Designing a minibinder for a Brevundimonas Arm DNA-binding domain-containing protein

The target, an Arm DNA-binding domain-containing protein from an unclassified Brevundimonas (possibly just one domain of it), has this sequence: MNSLKPLSGQRIEISDAGCPGLALRASNKSIKVWLLRYRGHDRRHARHRLGEYPALTLKAARLEAGRLRELIANGGDPAHEKRQAKEQARQDAVATFGKLIEAYWTACETGEWQPKRKRKRATTLAYEKRLAERHIQPVLYDLPLTAIKRSTVKSLLREMVRKGITAQTNRVQAVIRQAYNFG

The 70-residue starting binder, our first parent, is: MSREEARKIFLELYKALDEEGEEALDDDDLAAGIDIGEMLMEDKDDEDFEFWRKVVERMKKLLAEPRARR

Predicted complex (target, then binder):
């Protein structure tokens, strides 16, 4: 699999003999993607993207393909499941501030959210999570987003300054702003 | 944050700066590095104290510079 290259076409797909429906698609840009091919409930052929090779290994791709094949056999639809999971995550993210910021961090980790056109460093995310745990979580996480006004955030920041925590105040404000820009 | 975790994060940010250059770290990265580095510097007896101090000073200068693009 590692040595496969498109010869003259733009894409090729190589089926995995050990897992029905599983294939590796290679493009002329050398991007390799695992796909599960299946027949949808409307009897149309469909392809569901599992992830990129080699980050997603053959073993991991087979496990996920097996799960999805069982889902399909029981009447489910991988495309529907993906949409429902994304919509549920979006709904959870806007229910409270805590859910919003967790969705923000998850989107940064996966690379789905790149406002500066590059993935935020995992080490910087770890720092921002610690900062939020210390200064944001006790005040904002359980509040509904509709209850959080500009004055709410301002009071949090003023309390930090009153306690002598001046260096981190700008970072806390930036983390809050970035979470809202995501939501 | 444990001191061991702080050292690990700081050194990874420094490695990126040293190996990839000044554009490797955006303002969020620099702010994180400065805060973590200053926490490490609270222990004046740390054998790496001068290293933390020098790198933090460099990060502060980079953060203070106007950036031509976002």

The site on the target comprises loop residues K116, K118, K120 and R121 and helical residues T123, T124, A126, Y127, E128, R130, R134, A167, Q168, R171 and Q178. The binder meets it mainly with its first two helices and the loop between them. Every complex here is a prediction, and every effect on binding is computed rather than measured.

1. What happens with I9→M and D35→M? In the binder's first helix, I9 only grazes target T123; in the second, D35 lies against target Y127 and Q168 and hydrogen-bonds to both. The mutant is predicted to bind more tightly and becomes the parent. M9 spreads across T123, A126 and Y127, while M35 trades the hydrogen bonds for packing against Y127 and A167. Flexible nonpolar chains plausibly suit the surface around this aromatic ring, though either edit could account for the gain.

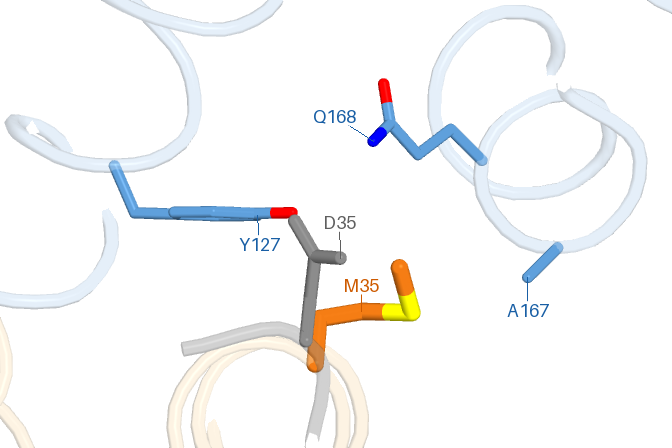
D35→M beside target Y127, A167 and Q168, with the old side chain gray, the new one orange and target residues blue. In every panel, a dashed line is a polar contact in that particular model; the discussion ignores those that don't recur across predictions.

2. How about E12→T with E23→F? E12, in the first helix, hydrogen-bonds to target T123, and loop residue E23 makes a backbone hydrogen bond to target K118. Computed binding is essentially unchanged, so the parent stays. T12 and F23 merely brush those partners, suggesting that neither bond matters much.

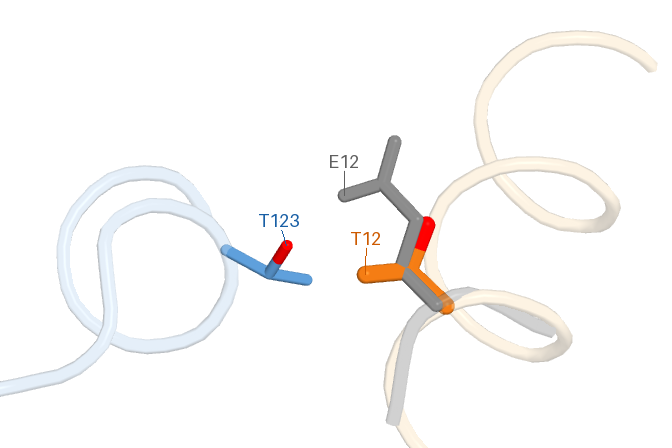
E12→T beside target T123.

3. What do L13→N and D28→V do? L13, in the first helix, rests on target T123. D28, in the second, forms salt bridges with target K116, K120 and R171 and hydrogen-bonds to Q178, although it sits near the like-charged E128. The mutant scores far below the parent and is dropped. No reliable complex emerges, so we cannot read new contacts. Valine probably leaves the positive cluster without a partner, but the loss of leucine may also count.

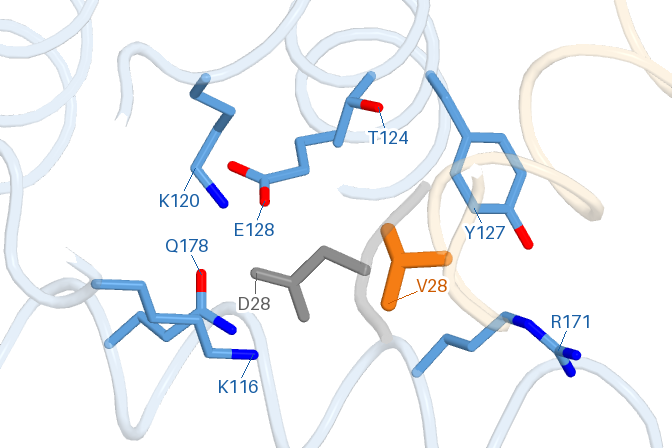
D28→V among target K116, K120, T124, Y127, E128, R171 and Q178.

4. Where do M9→L and A24→F take us? M9 covers target T123, A126 and Y127, and the backbone of loop residue A24 hydrogen-bonds to target K118 and R121. Computed binding goes down sharply, and we keep the parent. L9 reaches only T123, and binder E12 loses its hydrogen bond there, while F24 retains the backbone bonds. Leucine's shorter reach is a likely cause, though a bulky ring in the loop could contribute.

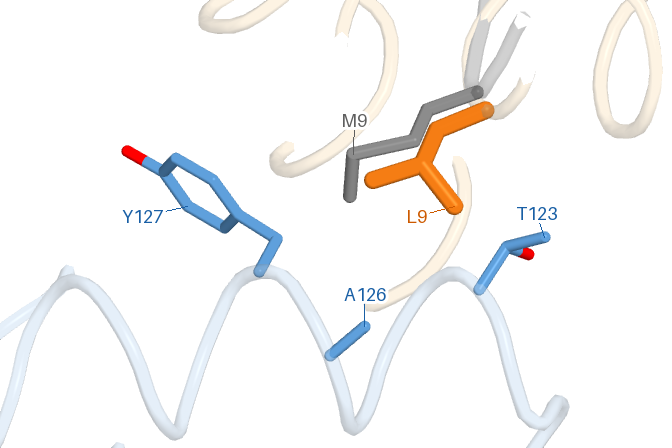
M9→L beside target T123, A126 and Y127.

5. And if M9→V accompanies D28→V? M9 lies across target T123, A126 and Y127, while D28 pairs with K116, K120 and R171. This combination is expected to reduce affinity greatly and is discarded. Again the binder finds no convincing placement. Valine has neither methionine's length nor aspartate's charge, so both sites may suffer.

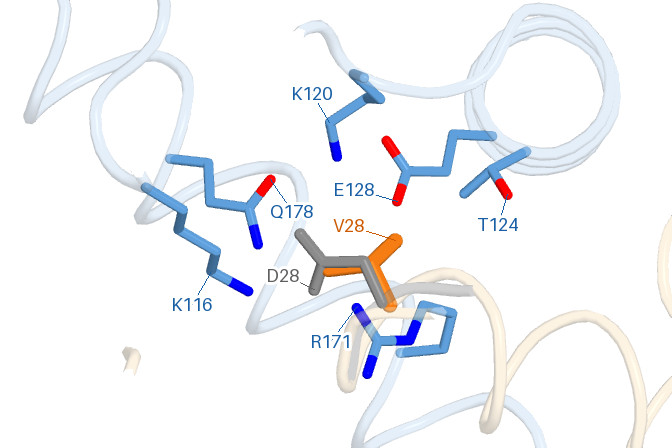
D28→V, with the mutant laid onto the parent's pose, among target K116, K120, T124, E128, R171 and Q178.

6. What follows from A16→Q and M35→N? A16, in the first helix, scarcely reaches target R121, and M35 sits against Y127 and A167. The mutant scores level with the parent, which stays. Q16 now leans on R121 and hydrogen-bonds to it, whereas N35 keeps Y127 but loses A167. A gain and a loss may cancel, or both may be minor.

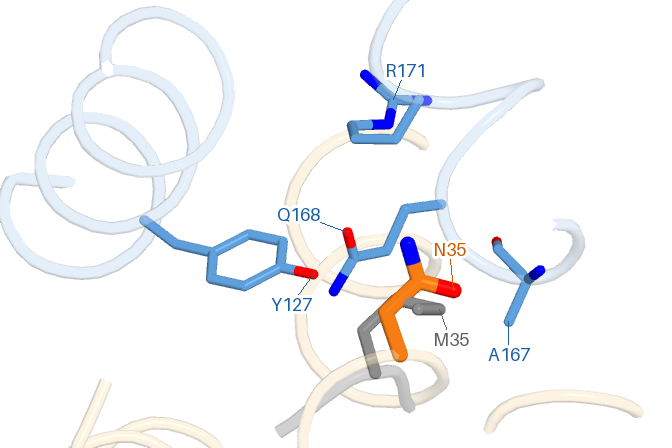
M35→N near target Y127, A167, Q168 and R171.

7. What of D27→N with M35→Q? D27, early in the second helix, is at the fringe of target K116, and M35 contacts Y127 and A167. Predicted affinity hardly moves, and neither edit is kept. N27 remains peripheral, and Q35 touches the same residues as methionine. Position 27 apparently needs no charge, and position 35 accepts a neutral polar chain.

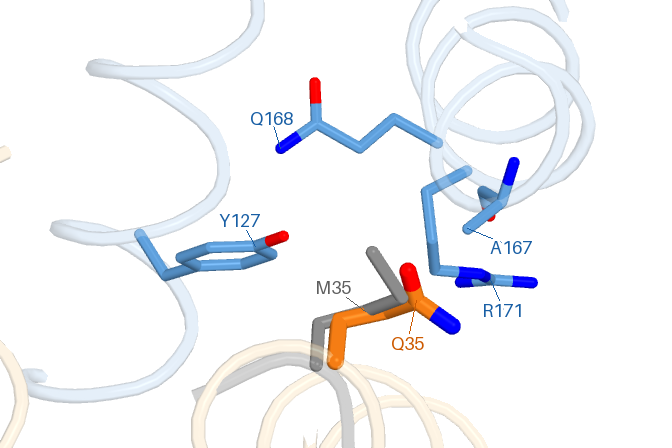
M35→Q near target Y127, A167, Q168 and R171.

8. How does the binder respond to A24→G and I36→M? A24 holds target K118 and R121 through its backbone, and I36, in the second helix, lies against Y127. The mutant is predicted to bind much more weakly and is set aside. G24 and M36 keep those same contacts, which leaves the drop unexplained. Glycine might loosen the loop, or methionine might fit less snugly than isoleucine.

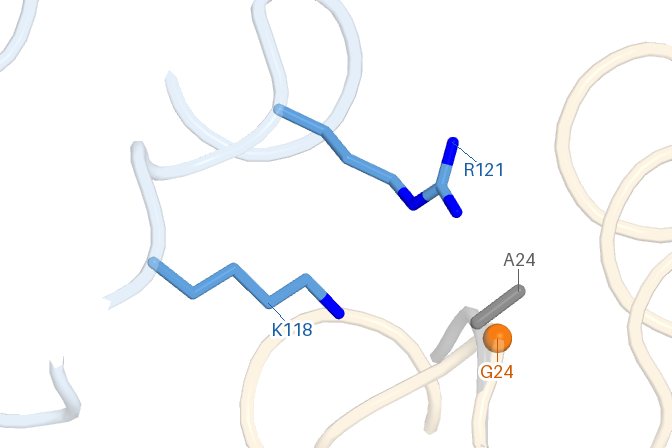
A24→G beside target K118 and R121.

9. What comes of E12→N and D29→S? E12 hydrogen-bonds to target T123. D29, in the second helix, lies against target R121, forms a salt bridge with it and hydrogen-bonds to T124. The pair is expected to hurt considerably, so the parent stands. N12 still bonds to T123 and S29 to T124, but position 29 loses its hold on R121. Since position 12 tolerated threonine, the missing carboxylate at 29 is the likelier cause.

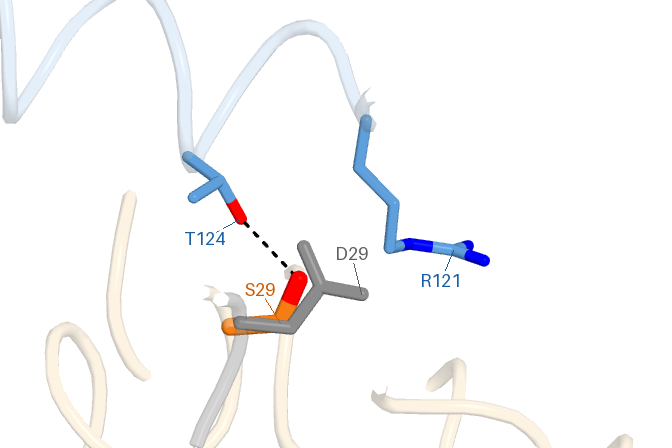
D29→S beside target R121 and T124.

10. What should we expect from L13→Y and A24→S? L13 rests on target T123, and the A24 backbone bonds to K118 and R121. Computed binding goes up, and this mutant is the new parent. Y13 still packs against T123 and adds hydrogen bonds to the side chain and backbone of T124, while S24 preserves the loop's bonds. Tyrosine offers both a flat surface and a hydroxyl, which probably suits these neighboring threonines, although serine may share the credit.

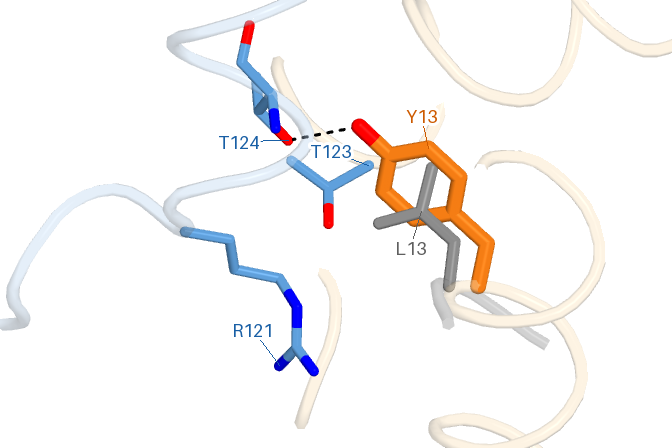
L13→Y near target R121, T123 and T124.

11. What about M41→L and E42→Q? Both residues lie farther along the second helix and have no lasting contact with the target. The mutant scores about the same as the parent and is not adopted. L41 and Q42 also stay clear of the interface, which presumably explains the indifference.

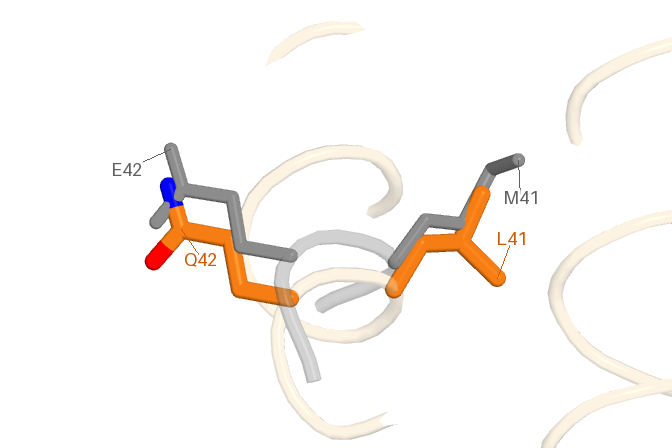
M41→L and E42→Q, with no target residue close enough to draw.

12. How do A31→E and I36→M fare? In the second helix, A31 sits against target R171 and I36 against Y127. They are expected to reduce affinity, and the parent is retained. E31 does form a salt bridge with R171, and M36 still touches Y127, but binder M9 loses that ring. Methionine at 36 may disturb the shared packing, consistent with mutant 8, or E31 may compete with D28 for the arginine.

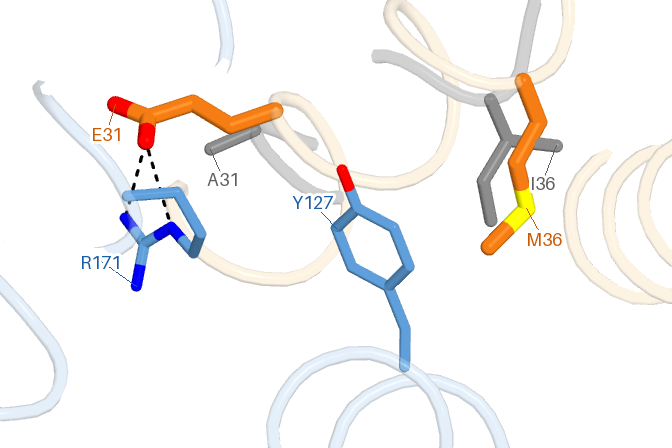
A31→E and I36→M beside target R171 and Y127.

13. Now what about A31→W with M35→I? A31 touches target R171, and in this parent M35 contacts Y127, A167 and Q168. Computed binding holds steady, and the parent remains. W31 lies against R171, while I35 keeps Y127 and A167 and exchanges Q168 for R171. There seems to be room for bulk at 31, with no evident reward.

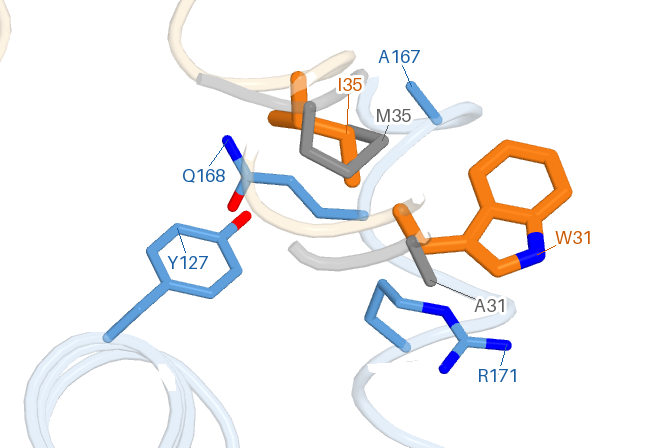
M35→I and A31→W near target Y127, A167, Q168 and R171.

14. What do we get from E38→D and M41→L? Neither of these second-helix residues engages the target consistently. No real change in affinity is predicted, so we keep the parent. D38 and L41 make no stable contact either, and such conservative edits probably leave the helix much as it was.

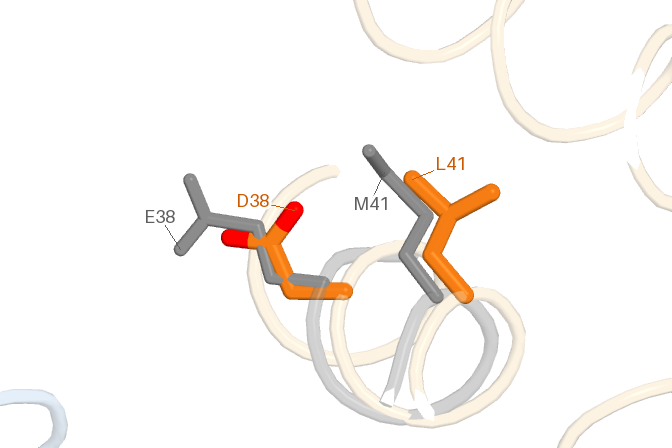
E38→D and M41→L, with no target residue near enough to show.

15. What happens with Y13→T and D28→E? Y13 lies on target T123 and hydrogen-bonds to T124, and D28 bridges K116, K120 and R171. The mutant scores far below the parent and is left behind. Its position on the target is too uncertain to assign contacts. Glutamate keeps the charge but may be too long for this spot, and threonine lacks tyrosine's reach; either could be responsible.

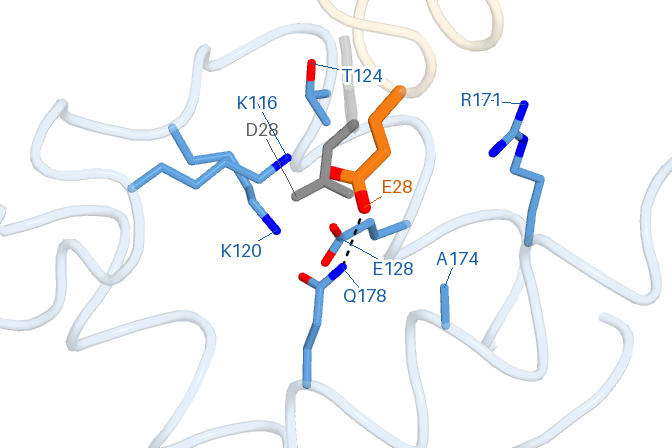
D28→E among target K116, K120, T124, E128, R171, A174 and Q178.

The best design is mutant 10, carrying I9→M, L13→Y, A24→S and D35→M. It has a confidently modelled interface and is predicted to bind far more tightly than the starting binder. Its sequence is: MSREEARKMFLEYYKALDEEGEESLDDDDLAAGIMIGEMLMEDKDDEDFEFWRKVVERMKKLLAEPRARR

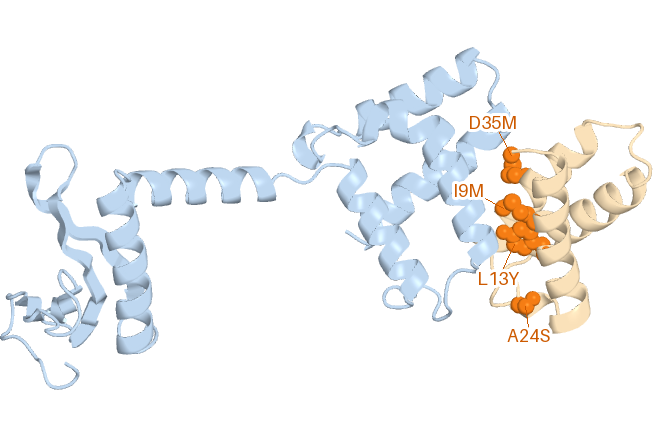
The final complex, with the target pale blue, the binder pale orange and side chains that differ from the start as orange spheres.

So what does this target want? The predictions favor acidic side chains facing its basic residues: binder D28 at K116, K120 and R171, D29 at K118 and R121, E20 at R121 and E5 at R130. Around target Y127 they favor largely nonpolar packing, from a long methionine at 9, alanine at 32 and isoleucine at 36. Position 35 is more forgiving, with methionine, asparagine, glutamine and isoleucine all serviceable. Tyrosine at 13 suits target T123 and T124, and alanine or serine at 24 suits the loop whose backbone holds K118 and R121.

The predictions argue against replacing D28 or D29, shortening residue 9, and using asparagine or threonine at 13, glycine or phenylalanine at 24, glutamate at 31 or methionine at 36. Because the edits came in pairs, each of these warnings remains an inference.